Shaping an antibody Fv against a Streptomyces DUF4262 protein

Our target is a Streptomyces protein containing DUF4262, a domain of unknown function, and the sequence we use may cover just one domain of it.

Here is the target: MVTVPPDEEGPGFAYTVGLWHSFRTPEVAMFGLDIHVMRTCLNTLGQRAAQGRTLSDGQRCTDVIAHHSLALKAVDPRWHRTFFGSAISFYRRPPFPVLEAVWPDREGHYLWQDESGHSYRKSQPWLWLEPAEHPVGVWTTPL

The site is built mostly from loops. It offers a proline-rich surface around P77, P94, P95 and P97, a group of tryptophans at W112, W126 and W128, and several charges, including the acidic D57, E130 and E133 and the basic K73 and R78.

Our binder is an antibody Fv, and it starts out like this: VH: EVQLQESGPSLVKPSQTLSLTCSVTGDSITSDSWSWIRKFPGNKLEYMGYIAFNGRAKYHPSLKSRISITRDTSKNQHYLQLSSVTTEDTATYYCANRYAEYWGEGTLVTVSA VL: DIVLTQSPATLSVTPGDSVSLSCRASQSIDFFLHWYQQKSHESPRLLIKYGIQLMSGIPSRFSGSGSGTDFTLSINSVETEDFGMYFCQQTWSPPYTFGGGTKLEIK

I'll mark binder residues HC for the heavy chain and LC for the light chain, numbered sequentially along each. Residues with no prefix belong to the target. All the structures and binding effects you'll meet are computed predictions, not measurements. In each round, a script edits the best design so far, which we'll call the reference, and we compare the two.

Round 1. Introducing LC Q53I into the binder increases its predicted affinity for the target. The glutamine, in CDR-L2, hydrogen-bonds to the backbone of P95 and rests against P95 and P97. Isoleucine gives up the hydrogen bond, but it keeps both prolines and also reaches W20 and F96. Those four residues make a largely nonpolar patch, so we can infer that covering it with a hydrocarbon side chain is worth more than one polar contact. LC Q53I goes into the reference.

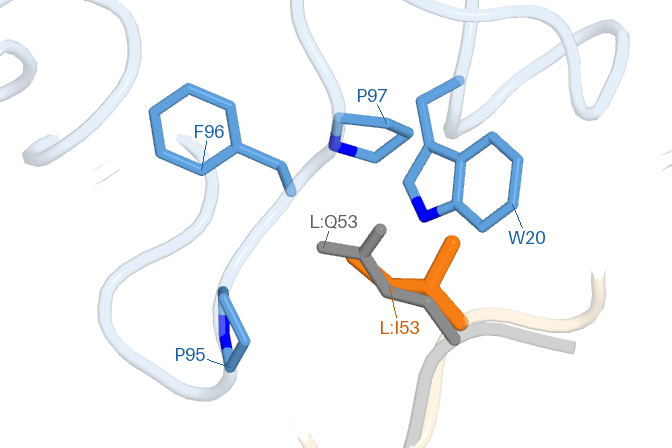
LC Q53I beside W20, P95, F96 and P97, with the old side chain in gray, the new one in orange and the target's residues in blue. In every panel, a dashed line is a polar contact in that particular model; the description keeps to bonds found in a majority of the models.

Round 2. In this model, LC F31M+I53V appears to leave the binder worse at binding the target. In CDR-L1, LC F31 lies against P77 and P95, while methionine holds on to P95 alone. At LC 53, valine is one carbon shorter than isoleucine and loses touch with F96. Aromatic rings stack well on prolines, and a shorter side chain covers less surface, so either loss could matter. Because the edits come together, we can't divide the blame, and we keep neither.

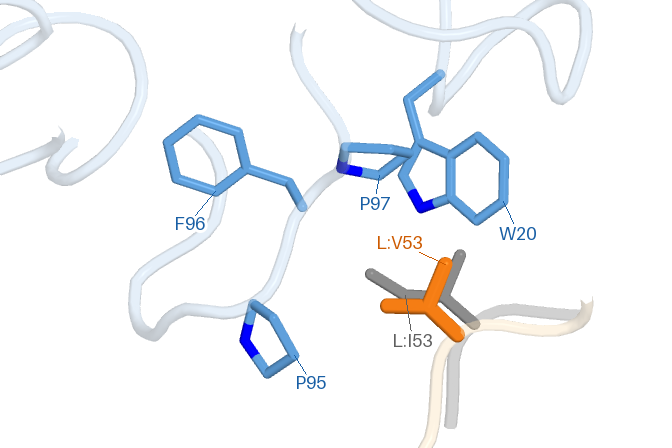
LC I53V, shown with W20, P95, F96 and P97.

Round 3. Next we assess the LC I53W variant, and its predicted binding is weaker than that of the reference. You might expect a big aromatic to suit a nonpolar patch, yet tryptophan touches only P97, giving up W20, P95 and F96. Elsewhere HC T30 gains some packing against W112, evidently too little to compensate. The likely lesson is that shape counts here along with hydrophobicity, and the indole doesn't settle where isoleucine does. LC I53 stays.

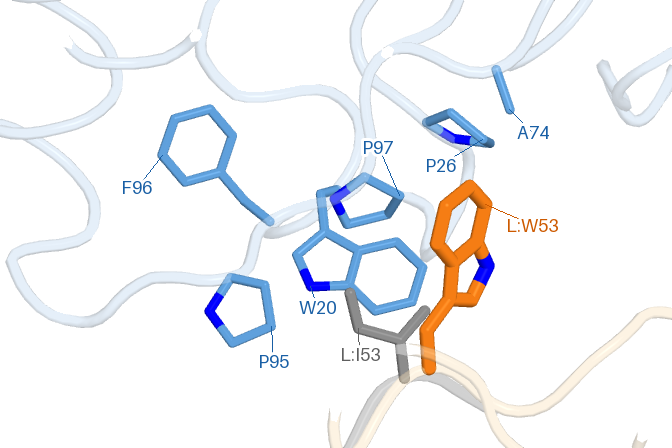
LC I53W amid W20, P26, A74, P95, F96 and P97.

Round 4. LC S56G in the binder: likely on par with the reference, by prediction. This CDR-L2 serine only grazes T54, and glycine makes no lasting contact with the target at all. At the rim of the interface there seems to be little to lose, and we leave the serine in place.

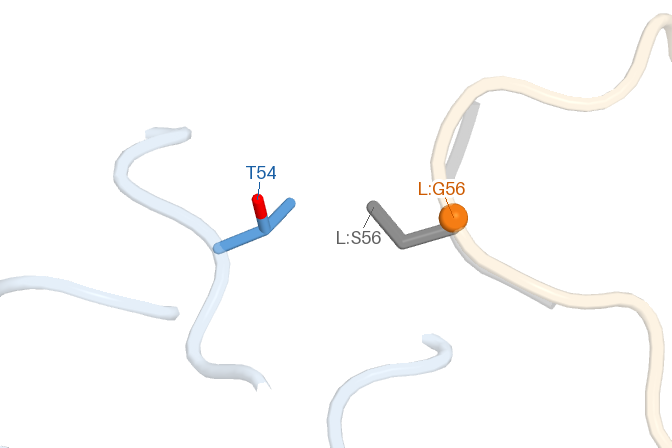
LC S56G and the target's T54.

Round 5. Let's talk about HC S31A. It makes no real difference to predicted binding. The serine, in CDR-H1, hydrogen-bonds to K73, packs against W112 and uses its backbone to bond to W128. Alanine lacks the hydroxyl and so drops K73, but it preserves the other two contacts. That suggests the bond to the lysine adds little, as is common when water can serve as a partner instead. The reference is unchanged.

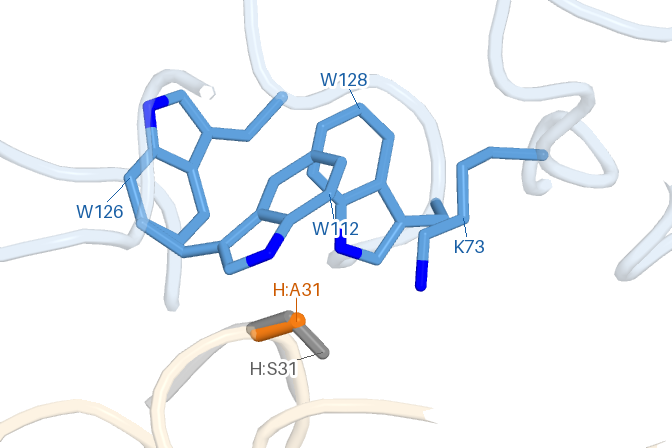
HC S31A, with K73, W112, W126 and W128 around it.

Round 6. The modelled interaction made by the HC Y50I variant keeps about the strength of the reference. The CDR-H2 tyrosine both hydrogen-bonds to E133 and leans on it, whereas isoleucine has no steady partner on the target. Two more contacts go as well: the salt bridge from HC R98 to E133 and the hydrogen bond from HC Y99 to E130. The contacts don't explain why all this costs so little. With no gain, the edit is set aside.

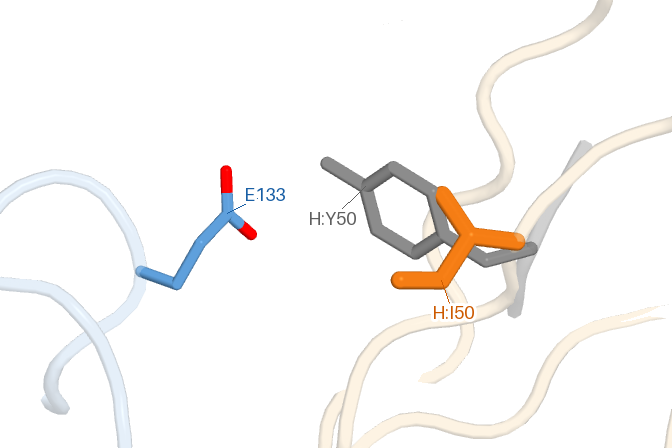
HC Y50I next to E133.

Round 7. Introducing HC Y50F leaves the binder's predicted affinity essentially unchanged. Phenylalanine keeps the ring against E133 and removes just the hydroxyl, along with its hydrogen bond. Taken with the isoleucine result, this implies that neither the hydroxyl nor the ring is essential in this design. We stay with tyrosine.

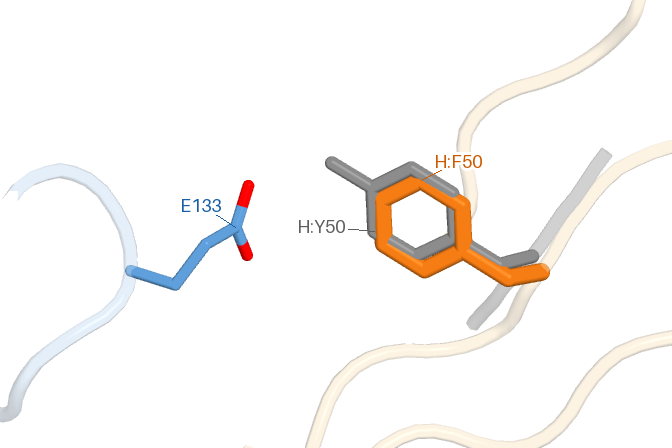
HC Y50F next to E133.

Round 8. In this model, HC S33N+F53Y appears to make the binder better at binding the target. In CDR-H1, HC S33 merely brushes L129, while the longer asparagine can offer its amide to E133 in a hydrogen bond. In CDR-H2, tyrosine at HC 53 sits against W126, L129 and P135, just as phenylalanine does. Meanwhile HC Y99 loses its hydrogen bond to E130. It's tempting to credit the new bond, but neither edit is tried alone, so the gain belongs to the pair. Both enter the reference.

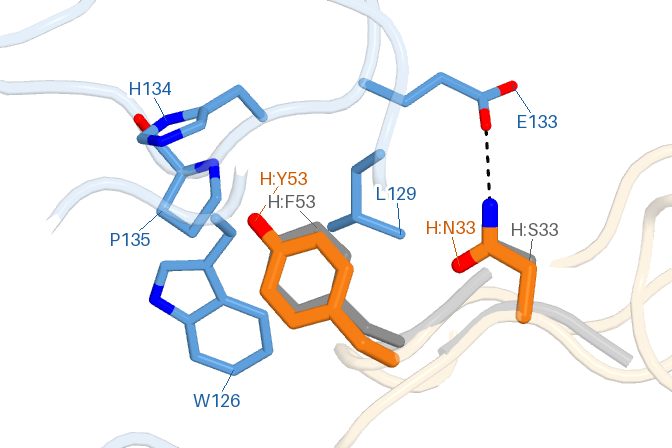
HC S33N+F53Y, shown with W126, L129, E133, H134 and P135.

Round 9. Now we assess HC S31P+Y50F, whose computed binding is weaker than that of the reference. Proline at HC 31 still touches W112, but the bond to K73 and the backbone bond to W128 both go, and neighbouring HC T30 loses its bond to the backbone of W112. Phenylalanine at HC 50 again keeps its packing on E133 without the hydrogen bond. Proline has no backbone NH and restricts the shape of a loop, which makes it the natural suspect, especially as HC Y50F was neutral alone. That test used an earlier reference, though, so this remains an inference. We drop both edits.

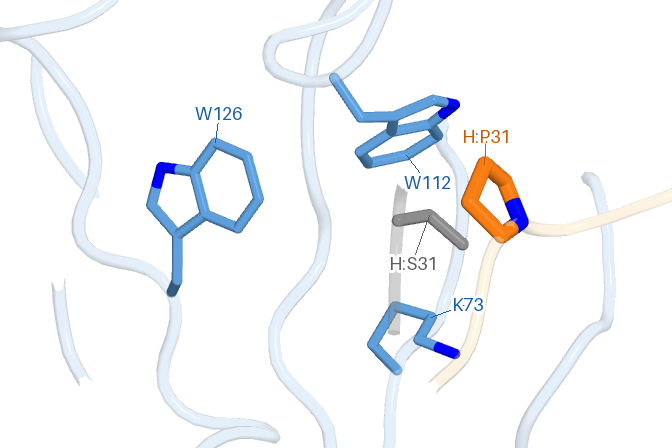
HC S31P near K73, W112 and W126.

Round 10. LC F32Y in the binder: predicted to be about level with the reference. This CDR-L1 phenylalanine packs against P77 and R78. Tyrosine keeps R78, loses P77 and finds no hydrogen bond on the target for its hydroxyl. Either ring appears to be acceptable, and we retain phenylalanine.

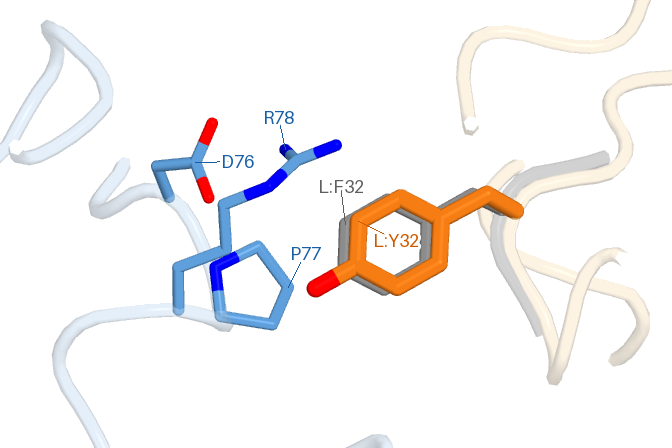
LC F32Y beside D76, P77 and R78.

Round 11. Let's talk about HC Y99R. It is predicted to help binding to the target. The tyrosine, in CDR-H3, makes a hydrogen bond to D76. Arginine trades that for a salt bridge with D57 and also packs against W128. A long, positively charged side chain plausibly suits this spot twice over, pairing with a carboxylate while lying against an aromatic ring. It may also offset the negative charge of HC E101, which sits close to D57. We carry HC Y99R forward.

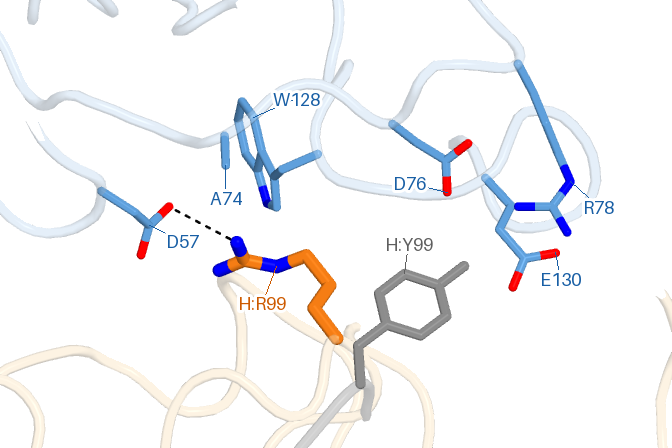
HC Y99R among D57, A74, D76, R78, W128 and E130.

Round 12. The interaction made by the HC S31A + LC T91S variant is expected to stay about as strong as that of the reference. In the current reference, HC S31 no longer bonds to K73, and alanine reproduces its packing on W112 and its backbone bond to W128. In CDR-L3, LC 91 bonds to R78 through its backbone, which serine does as well as threonine. Main-chain contacts often survive a conservative change of side chain, and that is probably what we see here. Neither edit is adopted.

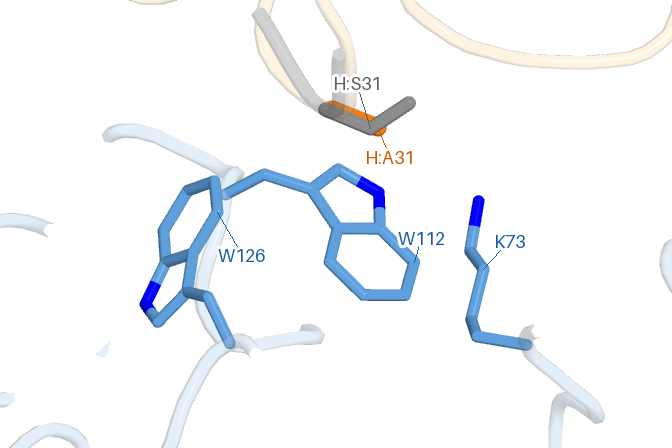
HC S31A, shown with K73, W112 and W126.

Round 13. Introducing HC S31T decreases the binder's predicted affinity. Yet threonine keeps the packing on W112 and the backbone bond to W128, and it even restores a hydrogen bond to K73. So the contacts don't account for the loss. Perhaps a branched side chain crowds this position or strains the loop, which would fit with serine and alanine both being tolerated. The serine stays.

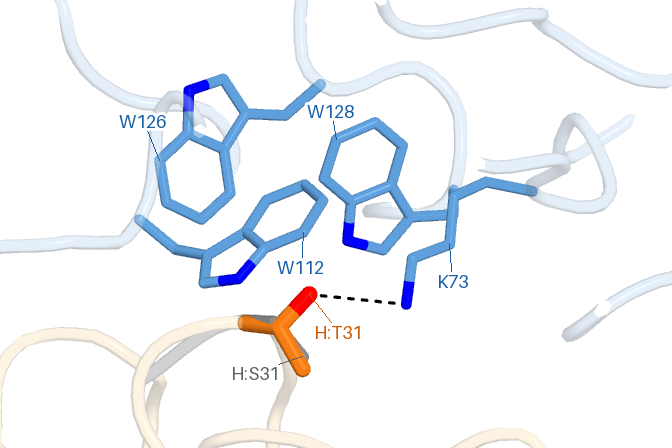
HC S31T, with K73, W112, W126 and W128 around it.

Round 14. In this model, HC S31A, now alone on the current reference, appears to leave the binder no better or worse at binding the target. Both side chains touch W112, and the backbone bond to W128 persists. This agrees with our earlier alanine results and suggests that small size matters more than the hydroxyl. The reference stands.

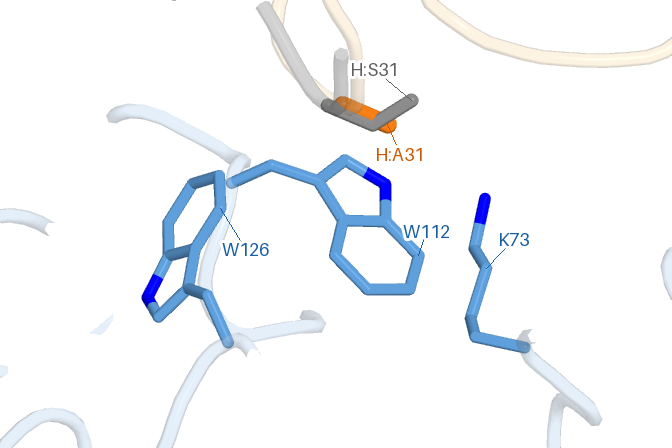
HC S31A near K73, W112 and W126.

The best design overall is therefore the one from round 11, carrying LC Q53I and HC S33N+F53Y+Y99R. It is predicted to bind far better than the starting Fv, and its interface is modelled with confidence.

Here is its sequence: VH: EVQLQESGPSLVKPSQTLSLTCSVTGDSITSDNWSWIRKFPGNKLEYMGYIAYNGRAKYHPSLKSRISITRDTSKNQHYLQLSSVTTEDTATYYCANRRAEYWGEGTLVTVSA VL: DIVLTQSPATLSVTPGDSVSLSCRASQSIDFFLHWYQQKSHESPRLLIKYGIILMSGIPSRFSGSGSGTDFTLSINSVETEDFGMYFCQQTWSPPYTFGGGTKLEIK

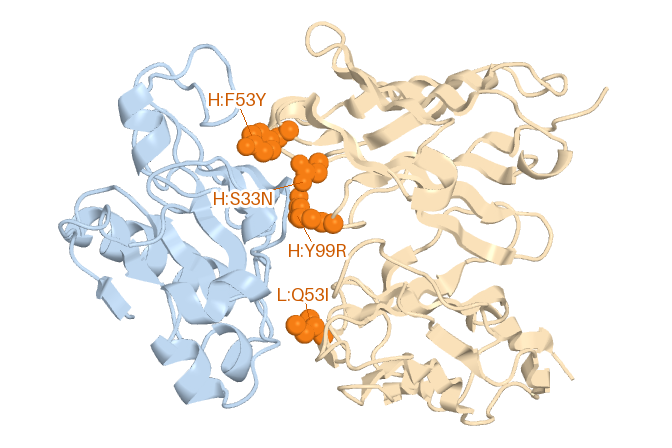
The whole final complex, with the target in pale blue, the binder in pale orange and the side chains that differ from the start as orange spheres.

So what does this target want? On the light chain, the predictions favor nonpolar side chains that fit the proline-rich surface. That means isoleucine at LC 53, spanning W20, P95, F96 and P97, alongside aromatic rings at LC 31, LC 32 and LC 50, although the last goes untested. The backbone at LC 91 and LC 92 holds R78.

On the heavy chain, they favor positive charge facing the acidic residues, most clearly arginine at HC 99, against D57 and W128. In the final model, HC R98 also pairs with E130 and HC K58 with E133. They favor asparagine at HC 33 together with tyrosine at HC 53, the ring lying on W126, L129 and P135, though the asparagine's bond to E133 is not seen in the final model. HC 31 does best small, as serine or alanine, with its backbone bonded to W128, while HC 50 and LC 56 tolerate the changes tried.

The predictions argue against tryptophan at LC 53, threonine and probably proline at HC 31, and the combination of methionine at LC 31 with valine at LC 53. They also give little reason to chase a hydrogen bond to K73, since losing it from HC 31 costs nothing apparent and regaining it brings no reward.